User: The target is a DUF6933 domain-containing protein from Rhodohalobacter mucosus.

Target sequence: MLYLRCTKKLLKRMKGPDPLPEGDPGSSNKLGDWYAHVKPLTYKGKLVVIFLNQKTLLSVFVPGYGNRKVLPEFLARTEILLHNLEIPEKAIHREMQEMQDICIQPTASRKTVGSLNRVSQDIRVHADVKYPTFDAVDWDREAMVFTEKIHAPLYDSPMNLVYPKDLVREILE

Starting minibinder: MKFKDLSDIDQALILNRFFNKLKEVLSDEEVDSIIKDFMEIAKNNGDEKLYENLSHVRTILADD

All structures and binding changes here are computed predictions, not measurements.

What does the binder edit T59→R do?

Advisor: T59, in the binder's third helix, rests against target T42. With arginine, predicted affinity is higher. R59 forms a salt bridge with target D128, so its reach and positive charge probably explain the gain. This candidate becomes the incumbent, the design that further edits build on.

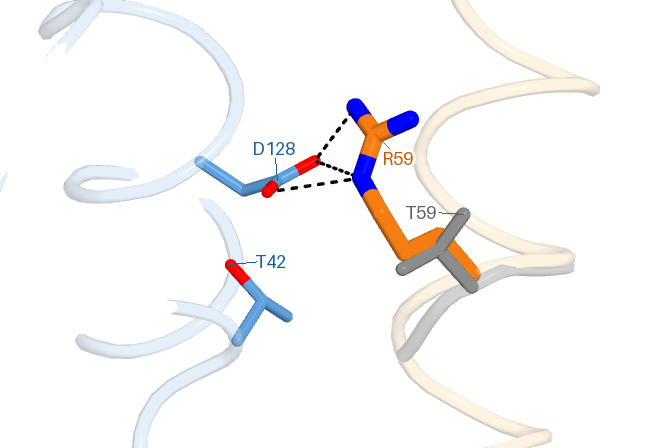
T59→R beside target T42 and D128, with the old side chain gray, the new one orange and target residues blue. Throughout, dashed lines are the polar contacts of just the one model drawn; some don't hold up in repeat predictions, and the text doesn't count them.

User: What about D63→M?

Advisor: D63, near the end of that helix, only grazes target P40, L41, T42 and R124 in the incumbent. Computed binding goes up. M63 settles against P40, L41 and T42, a largely nonpolar patch that likely suits it better than a charged group. The edit is kept.

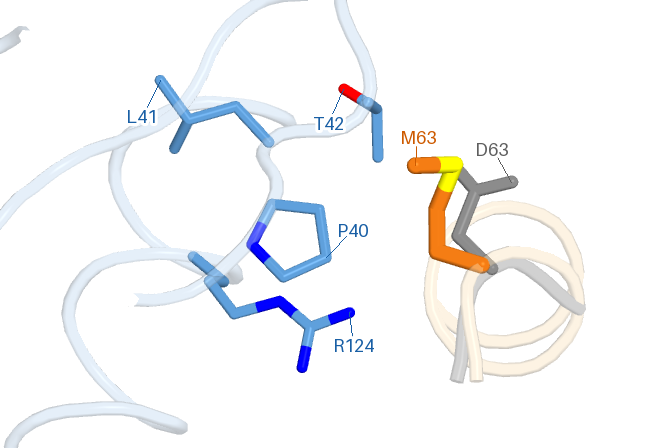
D63→M with target P40, L41, T42 and R124.

User: And I9→V/M63→L?

Advisor: I9, in the binder's first helix, touches target H126, V129 and K130, while M63 covers the patch just described. Predicted binding is greatly improved. V9 retains only H126, and L63 adds target R124 to P40, L41 and T42. Branched leucine may fit the patch more snugly, but neither edit is tested alone, so the credit cannot be divided. Both enter the incumbent.

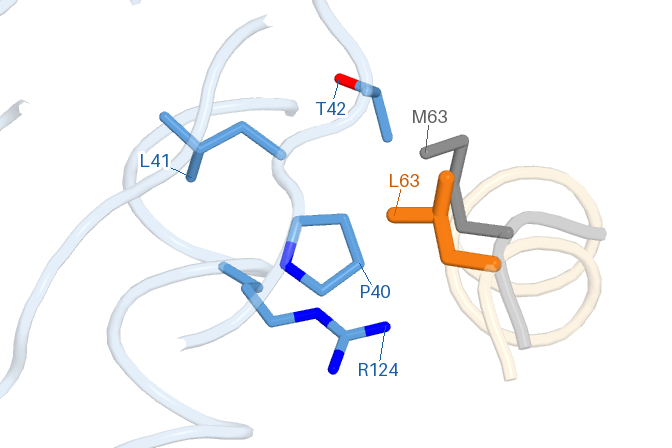
M63→L with target P40, L41, T42 and R124.

User: How does N16→L/H56→R fare?

Advisor: N16, in the first helix, lies against target V125. H56, in the third, contacts target D128 and V129 and hydrogen-bonds to D128. Predicted affinity is much lower. L16 shifts to target Q121 and R56 makes a salt bridge with D128, while binder L13, R59 and I60 lose contact with target H126, T42 and D128, respectively. These losses may outweigh the new charge pair, though either edit could be responsible. The incumbent stays.

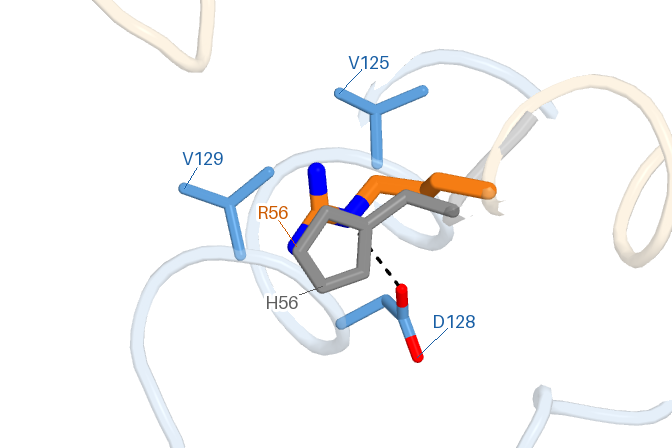
H56→R with target V125, D128 and V129.

User: What happens with I60→H?

Advisor: I60, in the third helix, sits against target R124, V125 and D128, with a backbone hydrogen bond to R124. Computed binding goes down. H60 adds hydrogen bonds to R124 and D128, but binder L63 loses target P40 and L41. The extra polar bonds apparently fail to repay the lost nonpolar packing, and I60 is retained.

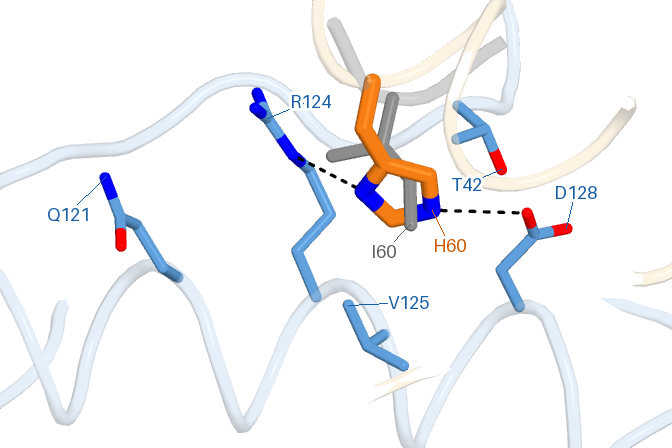
I60→H amid target T42, Q121, R124, V125 and D128.

User: What does H56→R do alone?

Advisor: The edit again replaces the ring that touches target D128 and V129. Predicted binding is sharply reduced. R56 pairs with D128, and once more binder R59 loses target T42 and binder I60 loses D128. This edit is enough for a large loss, perhaps because the longer side chain unsettles its neighbors. H56 stays.

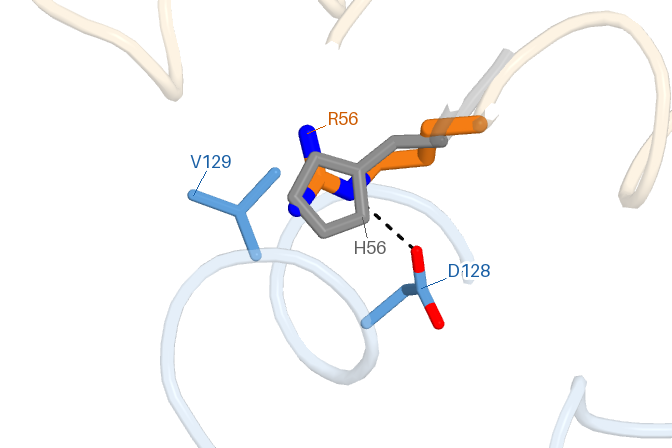
H56→R beside target D128 and V129.

User: How about D10→L?

Advisor: D10, in the first helix, pairs with target K149 in the starting design but has no stable partner in the incumbent. Predicted affinity is lower with leucine. L10 finds no partner either, and binder I60 loses target D128. The local contacts do not explain the decline, and the edit is dropped.

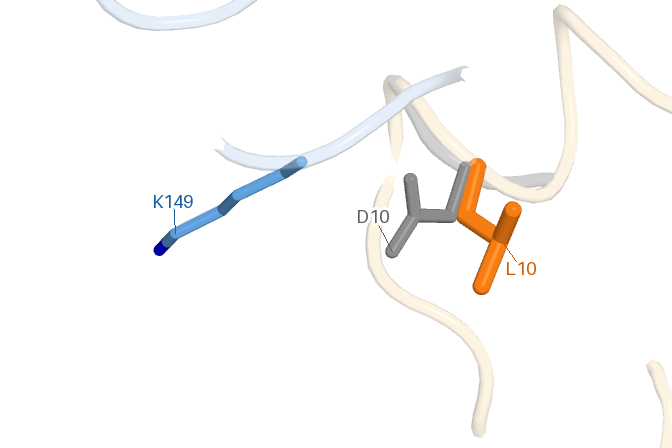
D10→L with target K149.

User: And I60→Y?

Advisor: This replaces the isoleucine lying against target R124, V125 and D128. Computed binding goes down steeply. Y60 hydrogen-bonds to D128, but the backbone bond to R124 disappears. Binder H56 also loses its packing against D128 and V129, and binder L63 leaves target P40. The ring is probably too bulky here, and the incumbent stands.

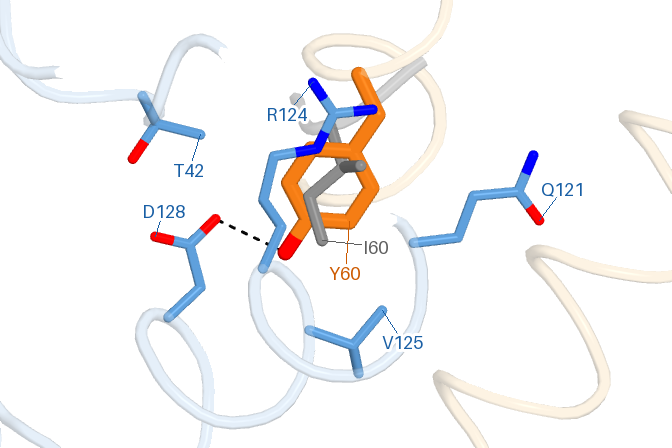
I60→Y amid target T42, Q121, R124, V125 and D128.

User: What comes of A12→R?

Advisor: A12, in the first helix, just brushes target V125 and V129. This candidate has far lower predicted affinity and is set aside. No reliable bound arrangement emerges, so its contacts are unknown. A long, charged side chain may simply not fit beside the two valines.

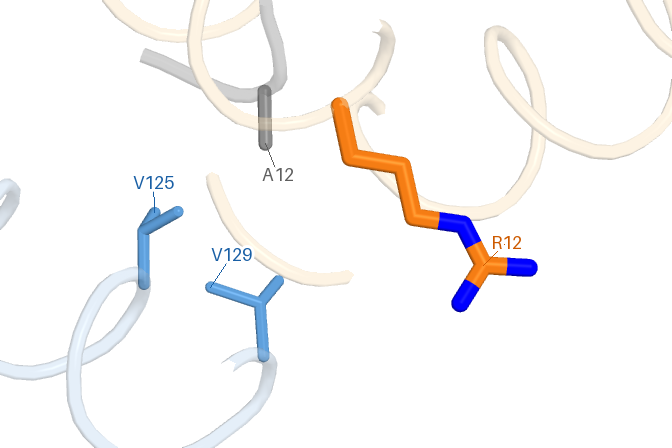
A12→R near target V125 and V129.

User: What about R59→K?

Advisor: Binder R59 touches target T42 and pairs with target D128. Predicted binding is essentially unchanged. K59 keeps the salt bridge, although the T42 contact goes, as does binder I60's contact with D128. That suggests positive charge is what matters most at this position. The incumbent keeps R59.

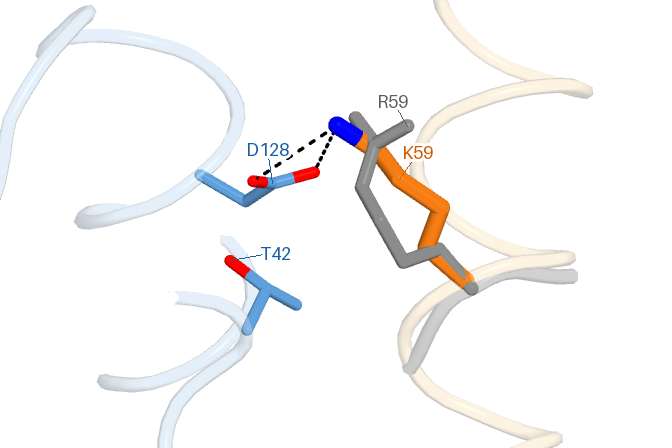
R59→K beside target T42 and D128.

User: How does A12→P fare?

Advisor: Binder A12 has only glancing contact with target V125 and V129. With proline, predicted binding is greatly reduced. P12 presses against both valines, and binder I14 gains a contact with target L154. Proline lacks the backbone hydrogen that a helix uses for bonding, however, so strain may outweigh the added contact. A12 remains.

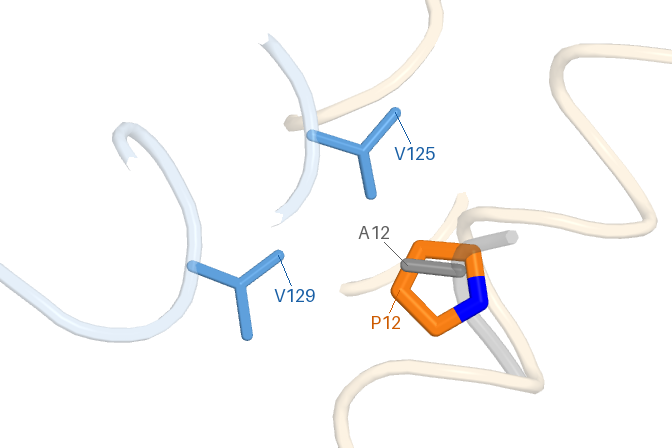
A12→P near target V125 and V129.

User: And L63→K?

Advisor: Binder L63 nestles against target P40, L41, T42 and R124. Predicted affinity is much lower. K63 holds on to T42 alone. A charged tip probably suits this patch poorly, especially near positive R124, and leucine is kept.

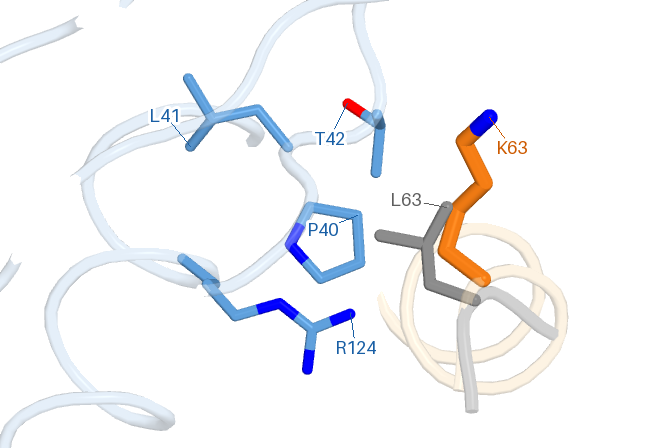
L63→K with target P40, L41, T42 and R124.

User: What does L13→D do?

Advisor: L13, in the first helix, contacts target D122, V125 and H126. Computed binding goes down sharply. D13 hydrogen-bonds to H126 but gives up leucine's packing and puts a negative charge near D122. Both effects likely contribute, and the edit is discarded.

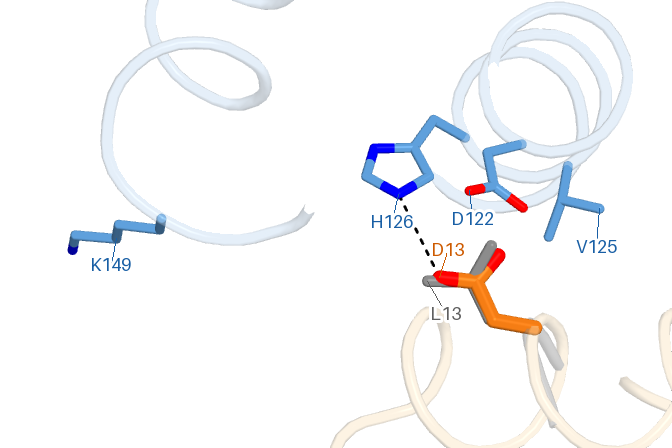
L13→D with target D122, V125, H126 and K149.

User: What happens with N20→K/I60→H?

Advisor: N20, in the first helix, scarcely reaches target Q121, while binder I60 rests on target R124, V125 and D128. Predicted binding is strongly reduced. The candidate cannot be placed on the target with confidence, so contacts offer no explanation. I60→H is unfavorable alone, and K20 may add to the cost. Neither is kept.

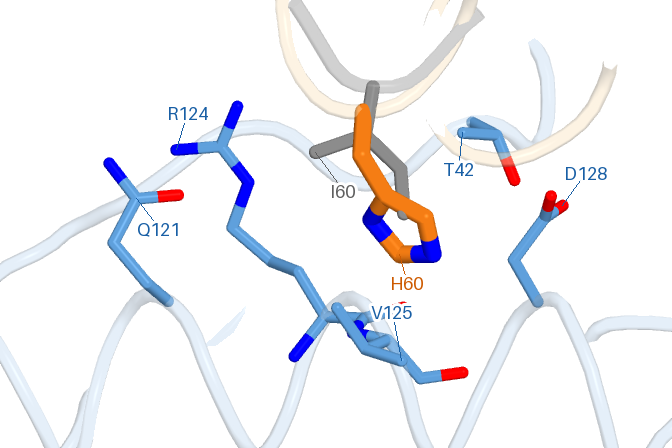
I60→H, with the candidate overlaid on the incumbent's pose, amid target T42, Q121, R124, V125 and D128.

User: And N16→L/I60→H?

Advisor: Binder N16 and I60 both touch target V125, and I60 also meets R124 and D128. Predicted affinity is far lower. L16 moves to target Q121, and H60 hydrogen-bonds to R124 and D128. Binder L13 loses target H126, and binder L63 loses target P40 and L41. The drop exceeds that of I60→H alone, suggesting that L16 also hurts in this setting. The incumbent holds.

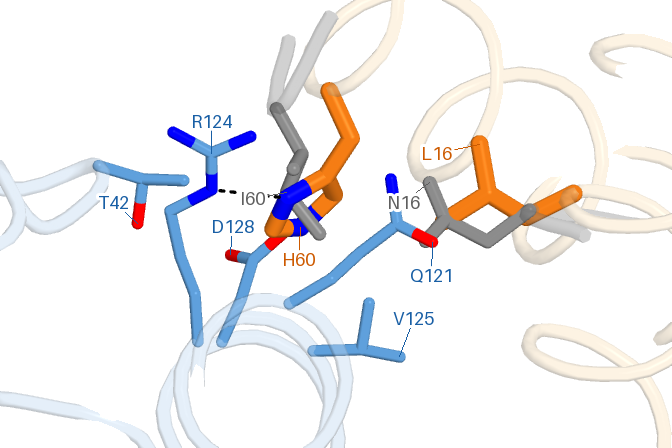
N16→L/I60→H with target T42, Q121, R124, V125 and D128.

User: How about N20→K/H56→R?

Advisor: Binder N20 skims target Q121, and binder H56 meets target D128 and V129. Computed binding goes down a long way. K20 leans on Q121 and R56 pairs with D128, while binder R59 and I60 lose the same contacts as with H56→R alone. That edit could account for the loss, leaving the role of K20 unclear. Both are dropped.

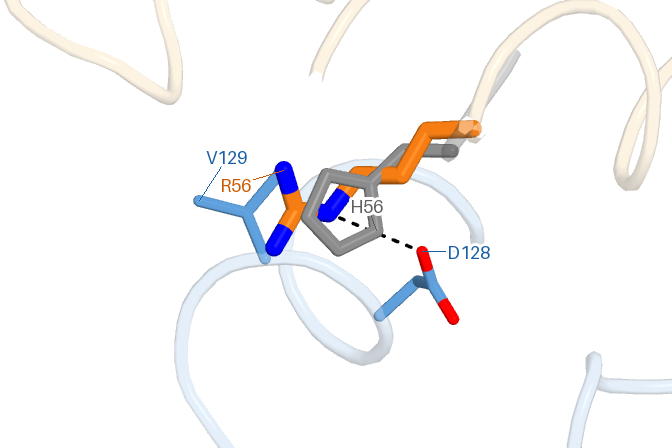
H56→R beside target D128 and V129.

User: What does E24→K do?

Advisor: E24, in the first helix, has no lasting contact with the target. Predicted binding is about the same. K24 has no partner either, so the charge reversal is probably too distant to matter. E24 stays.

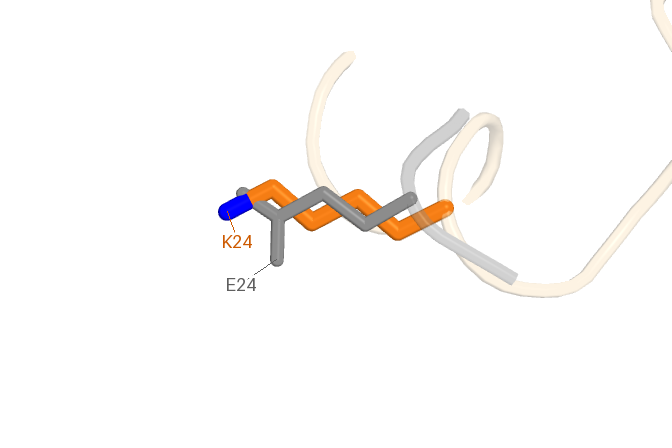
E24→K, with no target residue close enough to draw.

User: Which design is best overall, and what does this target want from a binder?

Advisor: The best is the incumbent carrying I9→V/T59→R/D63→L. Its predicted affinity is much higher than the starting design's, and its interface is modelled with confidence.

Final sequence: MKFKDLSDVDQALILNRFFNKLKEVLSDEEVDSIIKDFMEIAKNNGDEKLYENLSHVRRILALD

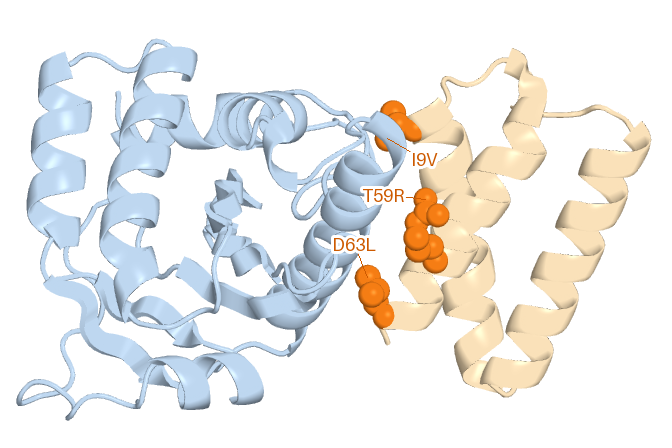
The final complex, with the target pale blue, the binder pale orange and side chains that differ from the start as orange spheres.

The predictions favor two binder helices covering the target's helical stretch from R118 to V129 and the neighboring P40, L41 and T42 patch. On the binder's third helix, they favor leucine at 63 for that patch, isoleucine at 60 against target R124 and V125, and histidine at 56 with arginine or lysine at 59 to engage target D128. Binder D64, never edited, adds salt bridges to target K39 and R124.

On the first helix, the favored design has nonpolar V9 and L13 against target H126, small A12 and polar N16 beside target V125, and R17, also never edited, paired with target D122.

The predictions argue against histidine or tyrosine at binder position 60, arginine at 56, lysine or aspartate at 63, aspartate at 13, leucine at 10, and arginine or proline at 12. An added hydrogen bond or salt bridge appears to be a poor trade here when neighboring residues lose their packing.